# Side-chain substitutions in a minibinder against a DUF3168 domain-containing protein

The target was a DUF3168 domain-containing protein from Nocardiaceae.

Target sequence: MSKPHRLPPDPAAAIKAYLSAELPALVAAPAPTVGLVLPADWKLTSPPAVVVFDDSGPTLWPVMVKPTIRVTVWSNGRTRARAIAGAALGLLLSQRVAGVATITDPSQLLDARDSSTGGTLASFTVRAQSRTLPA

Starting binder sequence: SEQEAKEAKAKRGIELMRRMLERPEKLTPQIAEAAIQLAKDTKEEVKDPEVKRRLEELIRGFEEVLRKLRQ

Folding the sequences together gives this model.
């Protein structure tokens, strides 16, 4: 008896990979970093950082169909953070993202301040359905 | 050169923003505002008049979307 190895759905990783490739064309230099965690030693002189979180929480019964994905931008200015976050959201809603079947339910952009770094944040959420459910 | 890289980046950004305008029903006021700001910032970085003209067209396109969304 064999169990096929199945890749778990990971829309956060798919969105991170997509934004890493495409977002730099829509933002002023320096290009933002895009990752699944905030870079160590991020500070106000660093390039902006875009971080993609799987924000679905610990339990979604019976089956998580569309996890909530949060995208947060750290920057040294509100206008820059919002511009990058808006560009990211626009891409996710208008383009096909490899590995993600649908992206829906955008939030408004949310502003915040990160007291630990002094950075300005702009953030949004979407619902993202992983690609390839068996027919 | 650095300037050639800026122009190439701007052309890629123009293509992506144009694709956003192909699906205006997917846009929100915040996205349109962000796209306008990005296009304006990019216009200040580029020198090629044709690239500037394309960015100006995009700004007008997103401004029209924004106007309709605020009705």
């Amino acid at each position: 008896m064999s169990k096929p190895h199945r890749l778990p759905p990971d829309p956060a990783a798919a969105i991170k990979a997509y934004l890493s490739a495409e977002l730099p064309a829509l933002v002023a230099a320096p290009a933002p970093t895009v990752g699944l965690v905030l870079p160590a030693d991020w500070k106000l002189t660093s390039p902006p950082a875009v971080v993609v979180f799987d924000d679905s929480g610990p339990t979604l019964w019976p089956v998580m169909v569309k996890p909530t994905i949060r995208v947060t931008v750290w920057s040294n200015g509100r206008t820059r953070a919002r511009a990058i976050a808006g560009a990211a959201l626009g891409l996710l809603l208008s383009q096909r993202v490899a590995g993600v079947a649908t992206i829906t339910d955008p939030s408004q952009l949310l502003d915040a301040r990160d007291s630990s770094t002094g950075g300005t944040l702009a953030s949004f959420t979407v619902r993202a359905q992983s690609r390839t459910l068996p027919a | 050169s650095e300037q050639e890289a800026k122009e190439a980046k701007a052309k890629r950004g123009i293509e992506l923003m144009r694709r956003m305008l192909e699906r205006p029903e997917k846009l929100t006021p915040q996205i349109a505002e962000a796209a306008i700001q990005l296009a304006k910032d990019t216009k200040e970085e580029v020198k090629d008049p044709e690239v500037k003209r394309r960015l100006e067209e995009l700004i007008r396109g997103f401004e029209e979307v924004l106007r309709k969304l605020r009705q």

All structures and binding outcomes described here were predicted by computation, and none was measured.

## 1. R12N

In the first helix of the binder, R12 formed a salt bridge with target E22 and rested against A25. The R12N design was predicted to bind worse than the starting design, which was retained as the working design. No reliable pose emerged for the variant. Asparagine is short and neutral, so the loss of the charge pair was a likely cause.

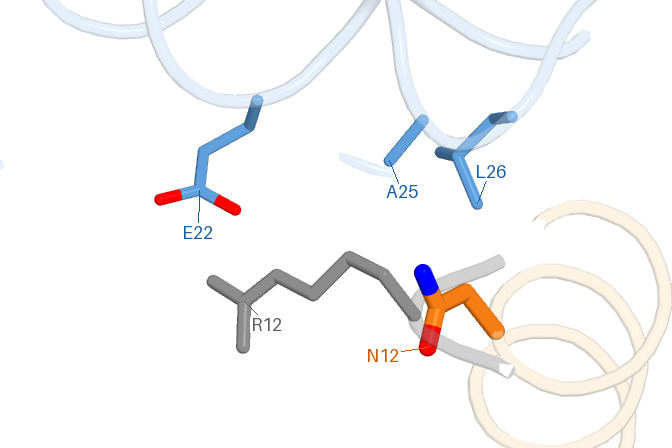
R12N beside target E22, A25 and L26, with the old side chain in gray, the new one in orange and target residues in blue. In every panel, a dashed line is a polar contact in that particular model; the text goes by what most predictions agree on, which may be fewer bonds.

## 2. Q30E

Q30, early in the binder's second helix, lay against target Q108 and L109. With Q30E the modelled interface deteriorated, and the substitution was dropped. The binder could not be placed with confidence. Glutamate keeps the shape of glutamine, which suggested that the added charge or the missing amide hydrogens were responsible.

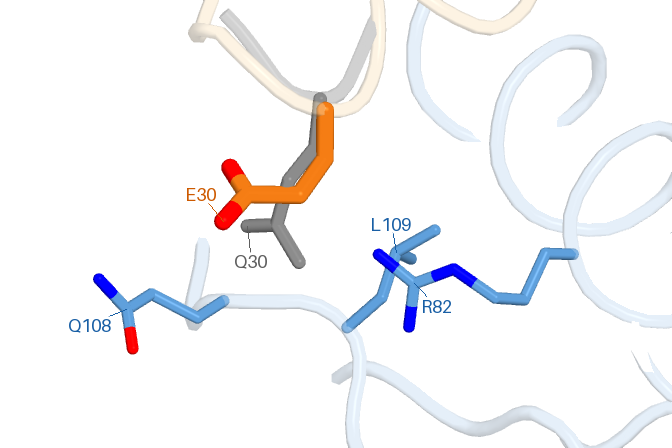
Q30E with target R82, Q108 and L109.

## 3. D41E

Further along the second helix, D41 had no persistent contact with the target. The D41E design was predicted to bind far better and became the working design. E41 formed a salt bridge with target R80, probably because the extra methylene group brought the carboxylate within reach. Contacts also appeared between binder L16 and target E22, binder Q37 and target A83, and binder E45 and target A28.

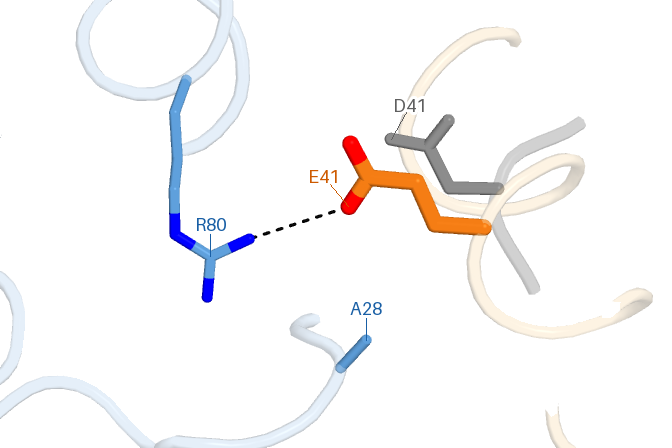
D41E with target A28 and R80.

## 4. Q30E with E41 present

Q30E was next introduced into the working design, where Q30 touched target L109. The substitution was computed to be strongly unfavorable and was discarded. E30 still lay against L109, so the contacts alone did not explain the result. One possibility was that a charged group was poorly accommodated beside this hydrophobic residue.

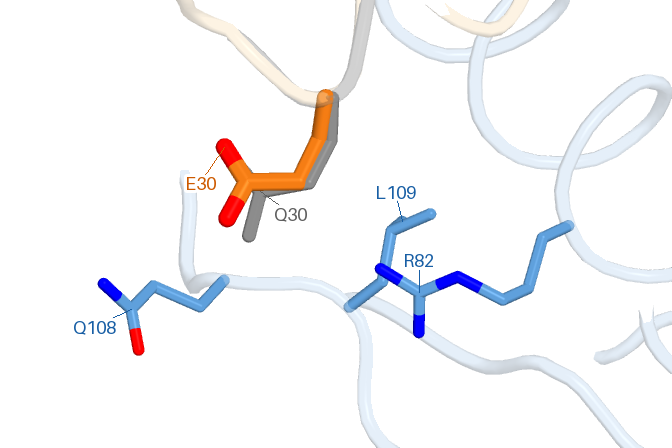
Q30E in the E41 background, with target R82, Q108 and L109.

## 5. I31N

I31, in the binder's second helix, was seated against target L89 and G90. Predicted binding was greatly reduced by I31N, which was not kept. The variant had no dependable pose. Glycine leaves a helix surface open for a nonpolar side chain to cover, and a polar amide was presumably ill suited to that role.

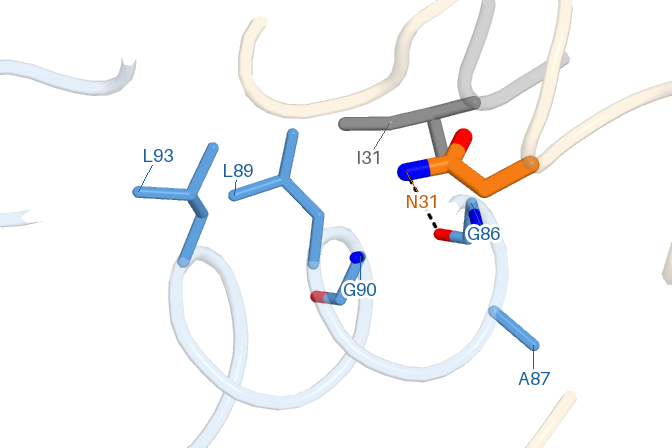
I31N with target G86, A87, L89, G90 and L93.

## 6. E41H

The E41H substitution replaced the second-helix glutamate that paired with target R80. It was predicted to destabilize the complex severely, and E41 stayed. No binding arrangement was modelled with confidence. Histidine cannot supply a negative charge, so this result and the earlier one with aspartate suggested that the position needed both charge and reach.

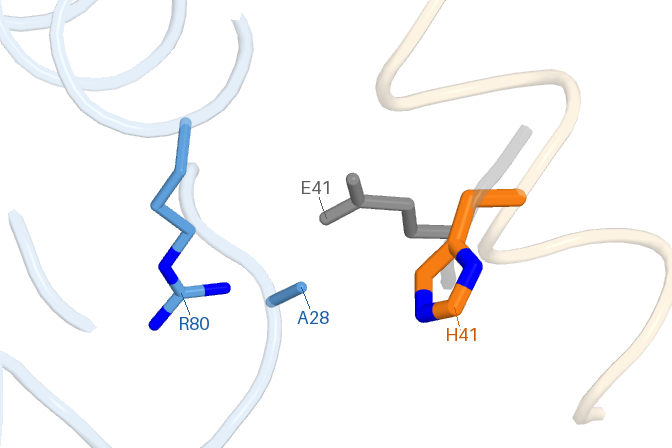
E41H with target A28 and R80.

## 7. K26Q

K26, in the loop between the binder's first two helices, lay against target L93 and hydrogen-bonded to its backbone. The K26Q design was predicted to bind much worse and was set aside. Its placement on the target was uncertain. Glutamine can donate hydrogen bonds, but may have lacked the length or positive charge that served lysine here.

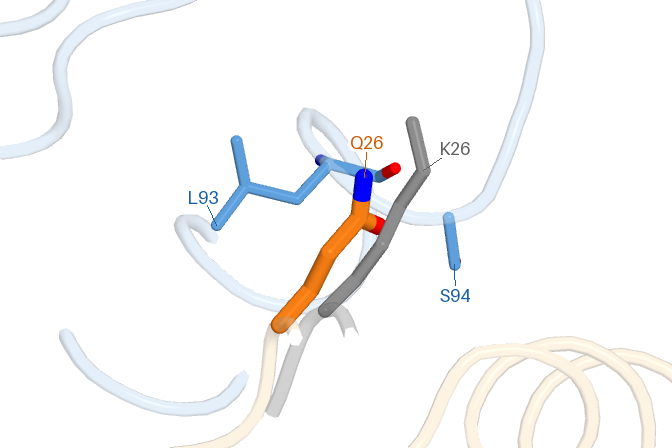
K26Q with target L93 and S94.

## 8. A34H

A34, in the second helix, fitted against target A83 and G86. The modelled interface deteriorated sharply with A34H, and alanine was retained. H34 touched target A83 and A87 but not G86. Binder L16 gained a backbone hydrogen bond with target Q95, and M20 reached target S94, while binder L16, M17 and Q37 lost contact with target E22, L26 and T79, respectively. These scattered changes suggested that the ring was too bulky for such close helix packing and had shifted the binder.

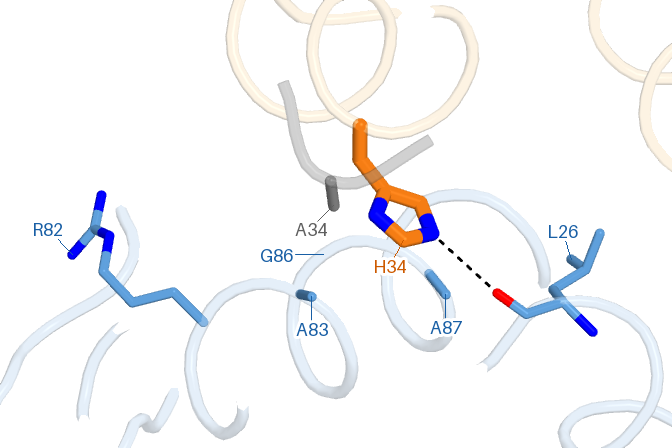
A34H with target L26, R82, A83, G86 and A87.

## 9. K9R

In the binder's first helix, K9 touched target A25 and donated a hydrogen bond to the backbone of V27. K9R was computed to be highly unfavorable and was rejected. The variant yielded no trustworthy pose. Since the positive charge was preserved, the broad guanidinium group may have fitted poorly where lysine's compact amine had met the backbone.

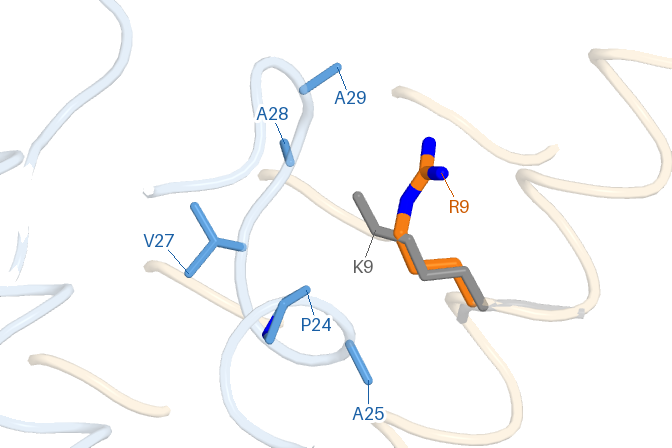
K9R with target P24, A25, V27, A28 and A29, the variant being superimposed on the earlier design's pose.

## 10. P29E

P29, near the start of the binder's second helix, made no lasting contact with the target. Predicted binding was improved by P29E, which joined D41E in the working design. E29 likewise had no regular target partner, and binder L38 lost its contact with target L26, so the contacts did not account for the gain. Glutamate near a helix's amino terminus can interact favorably with the helix dipole, and an effect within the binder was plausible.

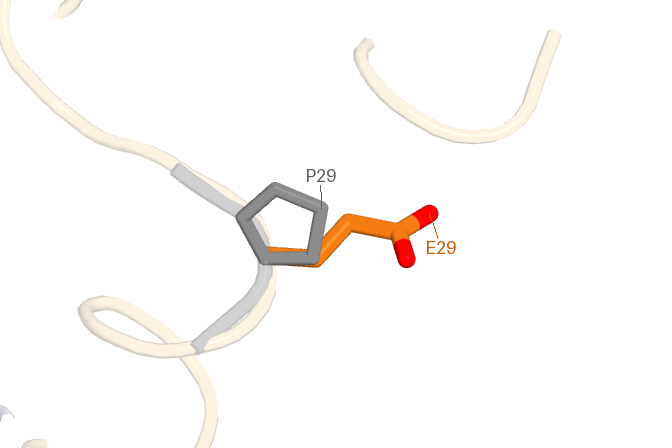
P29E, with no target residue near enough to be drawn.

## 11. T42L

T42, in the second helix, only grazed target L26 and A28. The T42L design was predicted to bind far worse and was not carried forward. L42 made no consistent contact with the target. The loss of such marginal contacts offered little explanation for so large an effect.

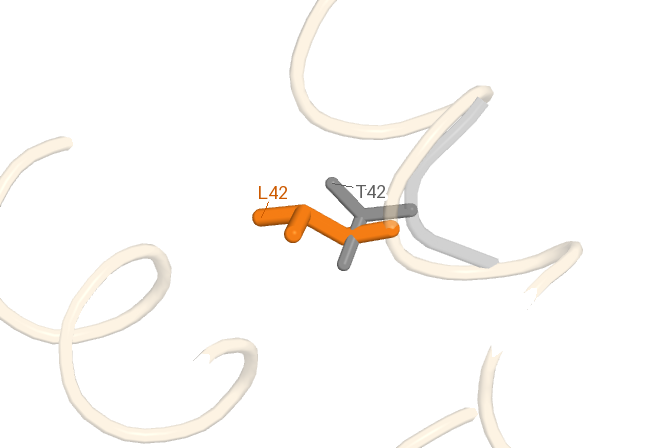
T42L, with the old binder superimposed on the new pose and no target residue near enough to be drawn.

## 12. M17N

M17, in the binder's first helix, rested on target L26. M17N was predicted to destabilize the complex substantially, so methionine remained. N17 scarcely reached L26, and the shorter, polar side chain probably covered that leucine poorly. Elsewhere, binder R19 gained a hydrogen bond to target Q95, while M20 and L38 gained contacts with target S94 and L26. Binder Q30 lost its hydrogen bond to the target L109 backbone, and L16 and Q37 separated from target E22 and A83.

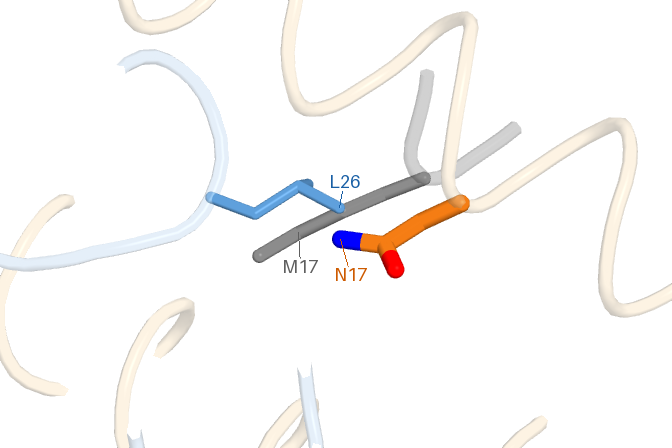
M17N with target L26.

## 13. L16F

The neighboring binder residue, L16, nestled among target E22, L26 and L91. With L16F, predicted binding was much reduced, and the substitution was abandoned. No convincing pose was obtained. Both residues are hydrophobic, so the likelier problem was shape, with a rigid aromatic ring crowding a space that suited leucine.

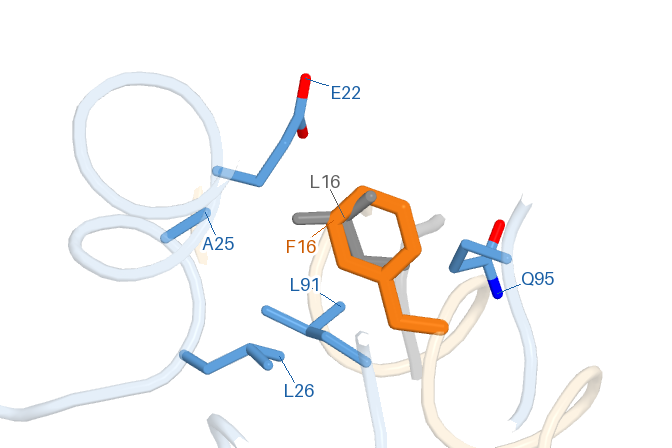
L16F with target E22, A25, L26, L91 and Q95.

## 14. Q30N

In the working design, Q30 of the second helix both touched target L109 and hydrogen-bonded to its backbone. Q30N was computed to be very unfavorable and was not adopted. The position of the binder was left unresolved. Asparagine keeps the amide but shortens its reach, whereas glutamate keeps the reach but loses the donor. The results together suggested that both features were needed.

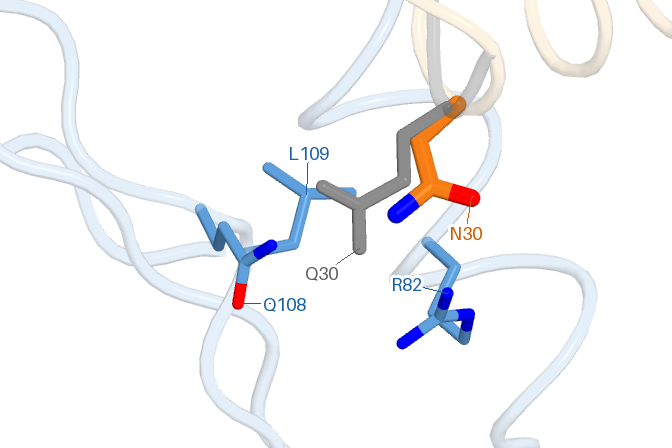
Q30N with target R82, Q108 and L109, the variant being superimposed on the earlier design's pose.

## 15. K26L

The binder's loop residue K26 now lay against target L93 without a steady hydrogen bond. The modelled interface deteriorated greatly with K26L, and lysine was kept. The variant could not be positioned reliably. Neither polar glutamine nor nonpolar leucine had replaced lysine adequately, which pointed to its length or charge, although a role in shaping the loop was also possible.

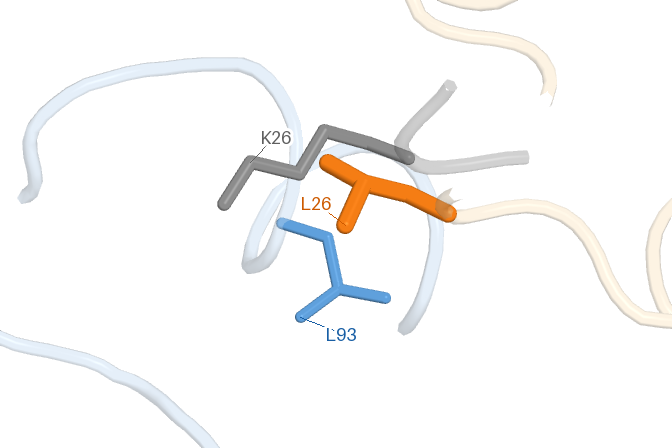
K26L with target L93.

## 16. A35M

A35, in the binder's second helix, had no sustained contact with the target. A35M was predicted to stabilize the complex and was added to the working design. M35 reached target L26 and A87. Its long, flexible side chain probably filled nonpolar space that alanine had left empty.

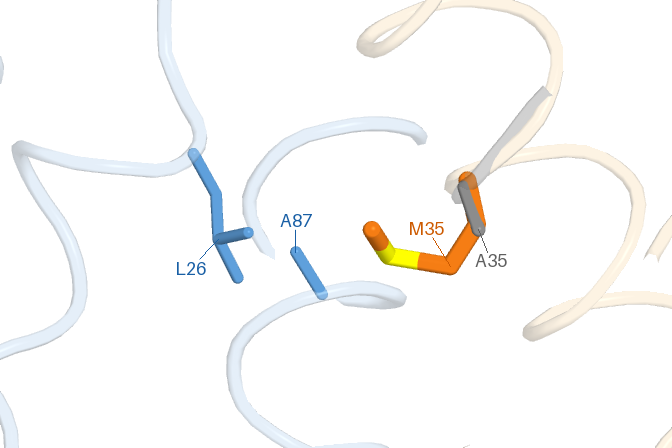
A35M with target L26 and A87.

## 17. E45K

Late in the binder's second helix, E45 touched target A28 and hydrogen-bonded to the backbone of target A29. Predicted binding was essentially unchanged by E45K, and the working design kept E45. K45 only brushed A28. Binder K9 gained a contact with target P24, while Q37 lost those with target T79 and A83. Tolerance of a charge reversal suggested that this position contributed little overall.

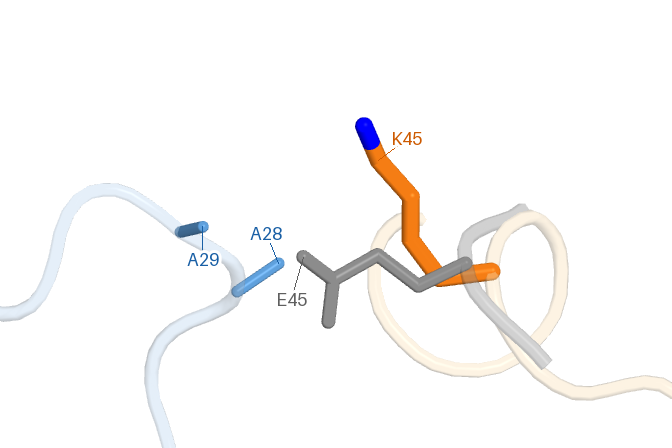
E45K with target A28 and A29.

## The final design and the preferences of the target

The best design combined D41E, P29E and A35M. It had a confidently modelled interface and was predicted to bind far better than the starting design.

Final binder sequence: SEQEAKEAKAKRGIELMRRMLERPEKLTEQIAEAMIQLAKETKEEVKDPEVKRRLEELIRGFEEVLRKLRQ

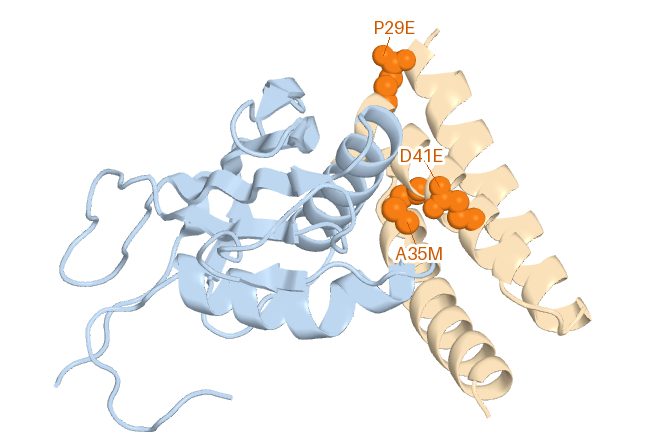
The final complex, with the target in pale blue, the binder in pale orange and the side chains that differ from the start as orange spheres.

The predictions favored a nonpolar center over the target's L26 and its helical surface from A83 to L91. On the binder, this meant leucine at 16, methionine at 17 and 35, isoleucine at 31 and a small alanine at 34. Binder M20 and L38 also packed there, but were not varied.

Around this center, the predictions favored long polar side chains: binder E41 for target R80, R12 for target E22, K9 for the target V27 backbone and Q30 for the target L109 backbone. Lysine was also preferred at binder position 26, near target L93. Without clear support from contacts, glutamate was favored over proline at binder position 29, and threonine over leucine at 42. Position 45 accepted either charge.

The changes to avoid, according to the predictions, were short polar residues at binder positions 17 and 31, rings at 16 and 34, and the loss of either salt bridge. Even the conservative exchanges K9R, Q30E and Q30N were disfavored, suggesting that contacts with the target backbone required closely matched length and hydrogen-bonding geometry.